# Substitutions in a minibinder directed at L-dopachrome isomerase

The target is L-dopachrome isomerase from Protostomia: MPTFVVNTNLPKDKIPPDFLQQTSAFLAKQLEKPEFYVVVRVNPDQMMITAGTNEPCAIVELHNITDGAKNKENAEAITNFIESTLAIPKSRFYVIFTNLRREDIAFQGKTFA

The starting design is a 93-residue minibinder: SKDEEDQARAEELLDEHLNHPKLAAAFMKILLRYMIRSGIYTKEEVAELKRLLAEVKAKGRVSPSVKRQVSRLGKKAAKENPEGALKVMLDVM

Predicted structure:
Amino acid sequence: MPTFVVNTNLPKDKIPPDFLQQTSAFLAKQLEKPEFYVVVRVNPDQMMITAGTNEPCAIVELHNITDGAKNKENAEAITNFIESTLAIPKSRFYVIFTNLRREDIAFQGKTFA
Amino acid sequence: SKDEEDQARAEELLDEHLNHPKLAAAFMKILLRYMIRSGIYTKEEVAELKRLLAEVKAKGRVSPSVKRQVSRLGKKAAKENPEGALKVMLDVM
């Protein structure tokens, strides 16, 4: 169920054509989840500013059922992945972790509770 | 009852995981790791799960025998500890 969202001011043609596939496989391995349950979305061409400039930037979100114990480890891996695949400097994006409770997410009409 | 509902749901999810059209060695290894780490299996059952994991790692594929043994262990857990077994099957997702 891990759901990953990237919002960026990069134009669409600067997103690698296989970015969704690369990211899905990376997250499946990093989070130890079957890739079948990984969801990835990228939103290019966004009106965004960070540190007072419009240079390339992003907001990166990972929604997962977790207590957050691995957020520090995952932050390093995700940050390196985004910098290397999108060429956005580490200083120009945040990684937001949403530690979902089982009652906060549903699949096939049922929560994970 | 909640136990009956949890057992039925756990068995349904187990069957879905085991019969997934894209079931591959990678998926089975992840499922086995979740079962091993769950804390709901006996020492003997954990040893059996570890042997199955080792076989999948060594062969790079999931034999029908491995699939049947995982099904047996998962269904036994669903009967004996419905809430715990359901949690394991949901944690894979």

The target site combines the helical residues Glu35, Phe36, Tyr37 and Arg102 with the loop residues Met1, Pro2, Glu32, Lys33, Pro34, Phe107, Gln108, Lys110, Thr111 and Phe112. All structures and effects on binding described here are computed, not measured. Substitutions are always in the binder, and each mutant is built on and compared with the incumbent, the best design so far.

## Mutant 1: Arg9Trp

Tryptophan in place of Arg9 greatly weakens predicted binding to the target. The arginine, in helix 1, lies against target Lys110 despite their like charges and hydrogen-bonds to the backbone of Thr111. Losing that bond may matter, but the mutant has no reliable pose in which to check. The starting design remains the incumbent.

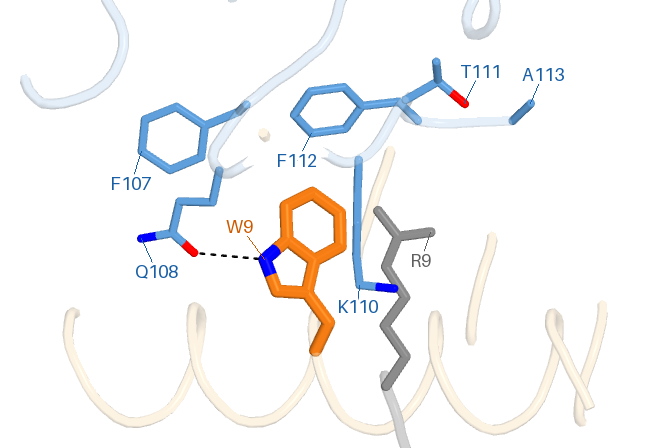
Tryptophan (orange) in place of Arg9 (gray), with target residues including Lys110 and Thr111 in blue. Only one of the repeated predictions is pictured each time, with dashes for its possible hydrogen bonds; the text follows the consensus of the predictions, so the two can differ.

## Mutant 2: His20Phe, Phe27Thr, Tyr34Trp, Arg37Glu

With phenylalanine in place of His20, threonine in place of Phe27, tryptophan in place of Tyr34 and glutamate in place of Arg37, the binder is predicted to bind far more weakly than the incumbent. The loop histidine originally meets target Phe36, while the three helix 2 residues engage target Pro34, Tyr37 and Glu32. Reversing the charge at position 37 could turn a salt bridge with Glu32 into repulsion, although the new pose is uncertain and no substitution is isolated. None is kept.

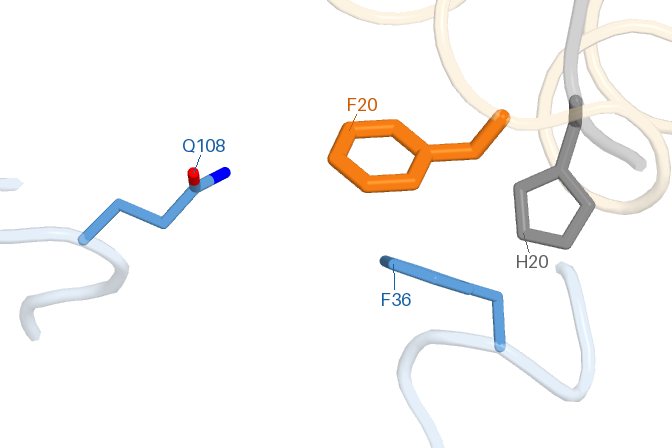
Phenylalanine in place of His20, with target Phe36 and Gln108.

## Mutant 3: His20Asn, Ile30Val, Tyr34Trp, Met93Gln

The modelled interface for asparagine in place of His20, valine in place of Ile30, tryptophan in place of Tyr34 and glutamine in place of Met93 is far worse than the incumbent's, and the set is dropped. The binder's terminal methionine rests against target Tyr37, Phe107 and Phe112, an aromatic cluster that plausibly suits polar glutamine less well. Without a dependable pose, the other substitutions remain suspects too.

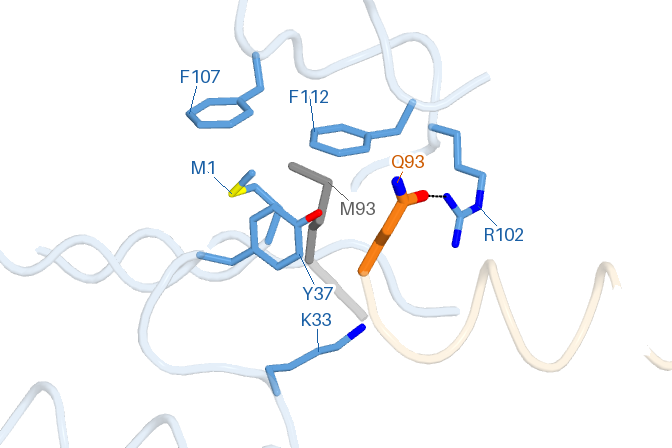
Glutamine in place of Met93, with target Met1, Tyr37, Phe107 and Phe112.

## Mutant 4: Arg9Tyr, Lys87Tyr, Val92Trp, Met93Gln

Against the incumbent, tyrosine in place of both Arg9 and Lys87, tryptophan in place of Val92 and glutamine in place of Met93 are computed to be much worse and are discarded. In helix 5, the original lysine touches target Arg102 and the valine target Pro34. Tryptophan might crowd that proline as glutamine disturbs the adjacent packing, but the mutant cannot be placed confidently.

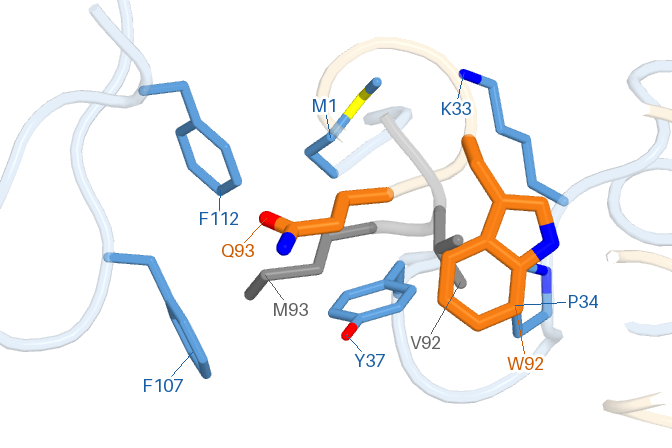
Glutamine in place of Met93 and tryptophan in place of Val92, with target Pro34, Tyr37 and Phe112.

## Mutant 5: Phe27Asp

The predicted consequence of aspartate in place of Phe27 is strengthened binding. The phenylalanine packs from helix 2 against target Pro34 and Tyr37; aspartate contacts Pro34 and Phe36 and hydrogen-bonds to the backbone of Glu35. Short carboxylates are good acceptors for exposed amides at the start of a helix, which may explain the gain.

Elsewhere, binder Arg9 trades its bond to target Thr111 for bonds to Gln108 and the Phe107 backbone, and binder Glu16 also bonds to Gln108. Binder His17 loses its packing against target Tyr37, and binder Arg37 its salt bridge. This mutant becomes the incumbent.

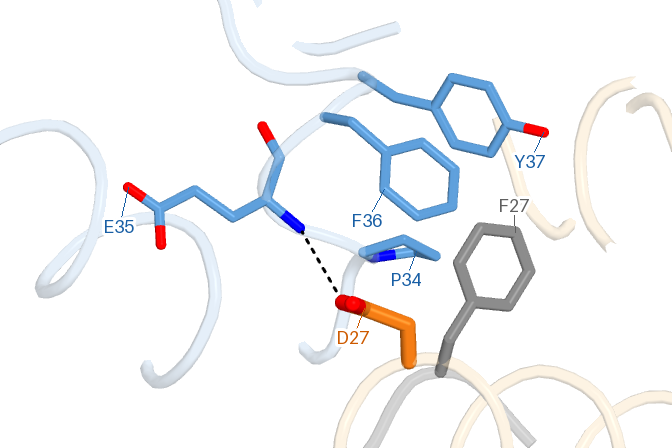
Aspartate in place of Phe27, with target Pro34, Glu35, Phe36 and Tyr37.

## Mutant 6: Ile30Asp

Aspartate in place of Ile30 leaves predicted binding essentially as it is. This helix 2 position keeps its contacts with target Lys33 and Pro34 but loses Glu32, while binder Val92 loses target Tyr37. A hydrophobic side chain thus seems optional beside this charged loop. Isoleucine stays.

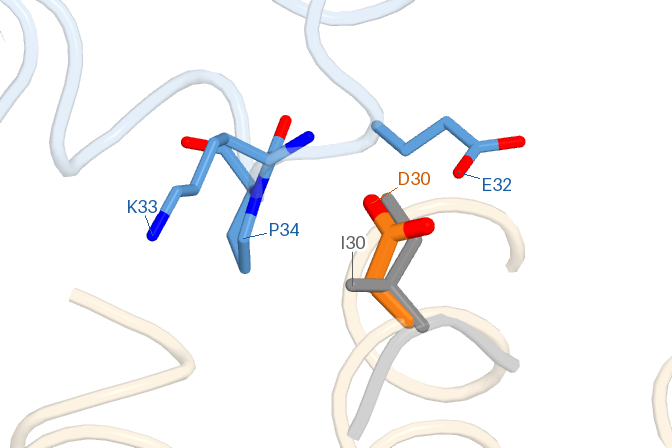
Aspartate in place of Ile30, with target Glu32, Lys33 and Pro34.

## Mutant 7: Leu13Lys, His20Arg, Ile30Leu, Asp91Arg

With lysine in place of Leu13, arginine in place of both His20 and Asp91, and leucine in place of Ile30, the binder is expected to bind far more weakly than the incumbent, which stands. Binder Leu13 normally contacts target Phe107, and binder Asp91 forms a salt bridge with target Arg102. Positive charges could spoil both interactions, though no trustworthy pose confirms this.

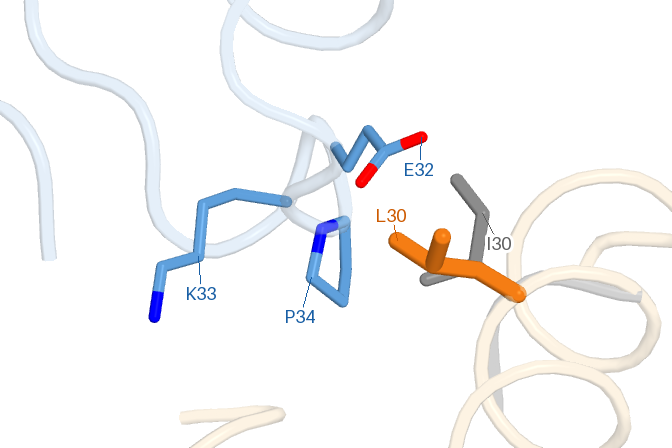
Leucine in place of Ile30, with target Glu32, Lys33 and Pro34.

## Mutant 8: Arg33His

The modelled interface for histidine in place of Arg33 is about equal to the incumbent's. Neither side chain makes lasting contact with the target from helix 2, and arginine is retained.

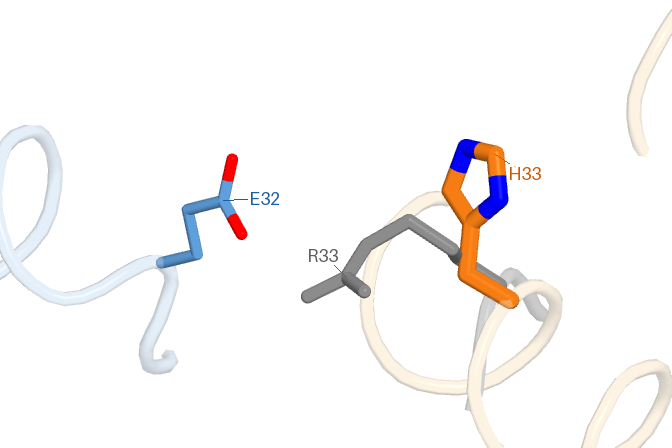
Histidine in place of Arg33, with target Glu32.

## Mutant 9: Arg9Gln, Leu90Trp, Met93Ala

Relative to the incumbent, glutamine in place of Arg9, tryptophan in place of Leu90 and alanine in place of Met93 are predicted to be far worse. Binder Leu90 and Met93 both lean on target Phe112, so enlarging one and truncating the other may upset their fit; the arginine's hydrogen bonds are also at risk. The pose is unresolved, and nothing carries forward.

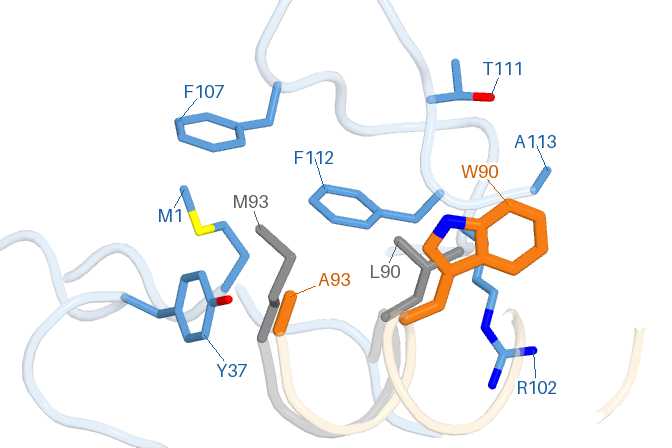
Alanine in place of Met93 and tryptophan in place of Leu90, with target Tyr37, Phe107 and Phe112.

## Mutant 10: Arg9Trp, Glu16Asp, His17Phe, Lys43Pro

The computed consequence of tryptophan in place of Arg9, aspartate in place of Glu16, phenylalanine in place of His17 and proline in place of Lys43 is stronger binding. Tryptophan lies against target Phe107 and Lys110 and keeps a hydrogen bond to Gln108, which the shorter aspartate only grazes. Phenylalanine preserves histidine's contacts with target Pro34 and Phe36, exchanging a hydrogen bond to Tyr37 for packing. Position 43, in helix 3, has no steady target partner before or after.

Broader aromatic packing may underlie the gain, but no single substitution can be credited. The same tryptophan fares badly in mutant 1, so its value apparently depends on the surrounding sequence. All four enter the incumbent.

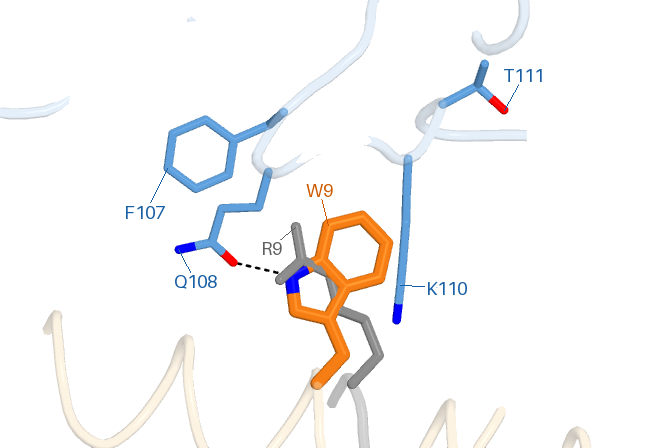
Tryptophan in place of Arg9, with target Phe107, Gln108 and Lys110.

## Mutant 11: Glu5Asp, Leu23Phe, Val92Ala

Aspartate in place of Glu5, phenylalanine in place of Leu23 and alanine in place of Val92 weaken predicted binding. Position 5 stays marginal to target Lys110. The loop phenylalanine only brushes target Phe36, where leucine packs, and alanine scarcely reaches valine's target partners, Pro34 and Tyr37. Binder Asp27 also loses its Pro34 contact and its bond to Glu35. Looser packing is a plausible cause, and the incumbent stands.

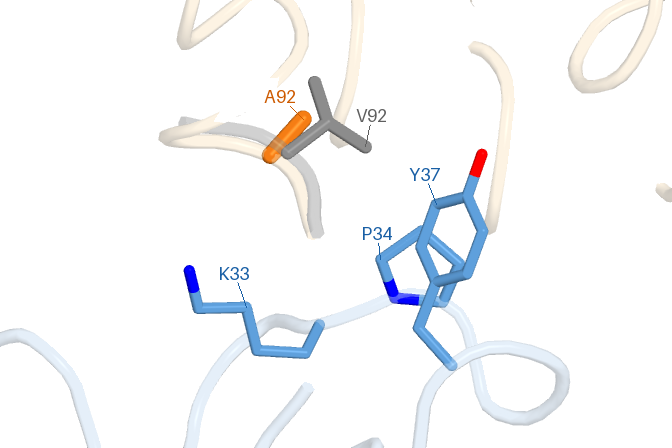
Alanine in place of Val92, with target Lys33, Pro34 and Tyr37.

## Mutant 12: Asp27Asn, Tyr34Asn, Lys87Tyr, Met93Gly

With asparagine in place of both Asp27 and Tyr34, tyrosine in place of Lys87 and glycine in place of Met93, the binder is predicted to bind much more weakly than the incumbent. No convincing pose emerges. Glycine offers the target's aromatic cluster no side chain, and asparagine neutralizes the group bonded to target Glu35; either could contribute. The set is rejected.

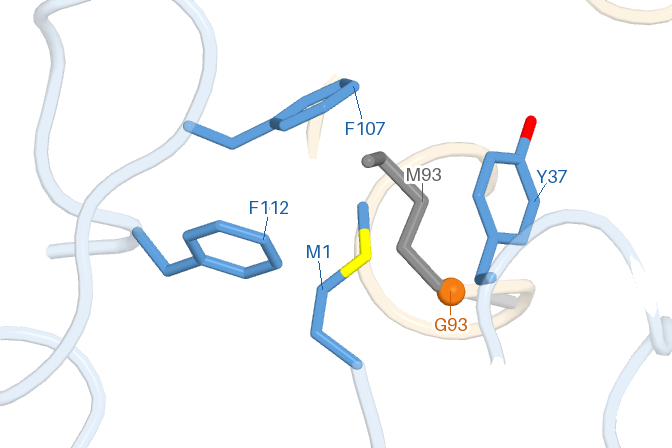
Glycine in place of Met93, with target Met1, Tyr37, Phe107 and Phe112.

## Mutant 13: Lys29Met

The computed interface for methionine in place of Lys29 roughly matches the incumbent's. This helix 2 position holds no persistent target contact with either residue, and lysine stays.

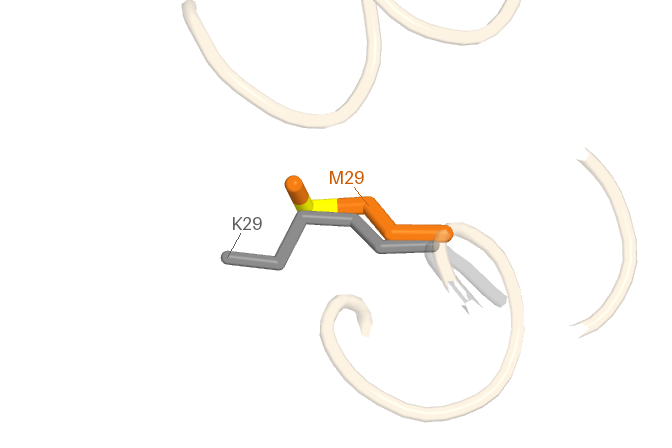
Methionine in place of Lys29, with no target residue near enough to draw.

## Mutant 14: Trp9Arg, Asp16Glu, Asp27Phe

Compared with the incumbent, arginine in place of Trp9, glutamate in place of Asp16 and phenylalanine in place of Asp27 are predicted to be far worse. Arginine bonds to the backbone of target Thr111 and Ala113 but again sits beside positive Lys110, while glutamate only skims target Gln108. Phenylalanine finds no stable contact, forfeiting the Glu35 bond, and binder Val92 loses target Tyr37. This is consistent with a role for Asp27, without isolating it. The reversions are dropped.

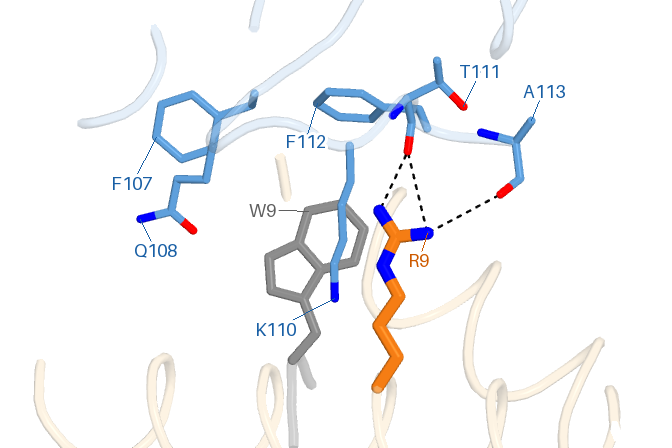
Arginine in place of Trp9, with target Lys110, Thr111 and Ala113.

## Mutant 15: Ile30Val, Leu31Met, Arg61Lys

The expected consequence of valine in place of Ile30, methionine in place of Leu31 and lysine in place of Arg61 is strengthened binding. Valine meets target Glu32, Lys33 and Pro34, as isoleucine does, and the other positions, in helix 2 and a loop, make no sustained target contact. The contacts do not explain the gain. All three are carried forward.

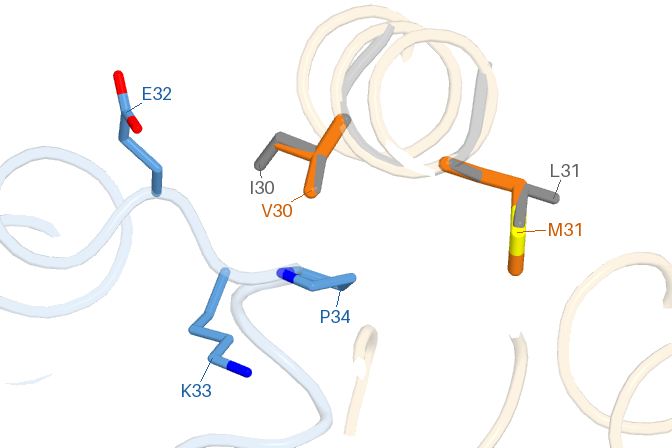
Valine in place of Ile30 and methionine in place of Leu31, with target Glu32, Lys33 and Pro34.

## Mutant 16: Lys59Glu

Glutamate in place of Lys59 leaves modelled binding about the same. Neither residue steadily engages the target from helix 3, which probably explains why the charge reversal is tolerated. It is not adopted.

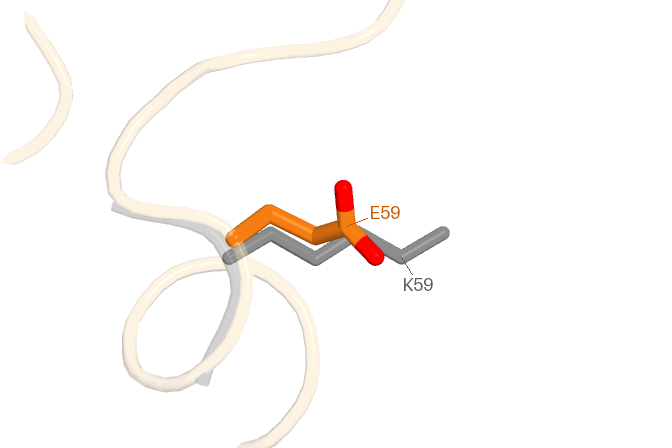
Glutamate in place of Lys59, with no target residue near enough to draw.

## The resulting design

Mutant 15 is the best design overall, with a confidently modelled interface and far better predicted binding than the start: SKDEEDQAWAEELLDDFLNHPKLAAADMKVMLRYMIRSGIYTPEEVAELKRLLAEVKAKGKVSPSVKRQVSRLGKKAAKENPEGALKVMLDVM

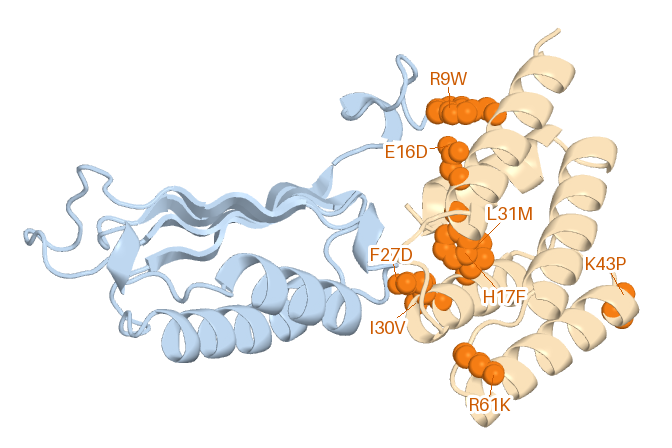
The final complex, with the target pale blue, the binder pale orange and side chains that differ from the start as orange spheres.

The predictions favor a binder that covers target Pro34, Phe36, Tyr37, Phe107 and Phe112 with largely nonpolar side chains: aromatic Trp9, Phe17 and His20, leucines at 13, 23 and 90, Val92 and Met93. Binder Val30 borders this surface at a more tolerant position. Two binder aspartates supply polar anchors, Asp27 to the backbone of target Glu35 and Asp91 to target Arg102. Only Asp27 is supported by a gain from a single substitution; the other preferences are inferred from contacts and combined changes.

The predictions disfavor combinations that shrink Met93 or make it polar, resize Val92, replace Asp27, or put positive charge at binder positions 13 and 91. They also disfavor adding Trp9 alone to the starting design: it appears in an improved binder only alongside Asp27, Asp16, Phe17 and Pro43.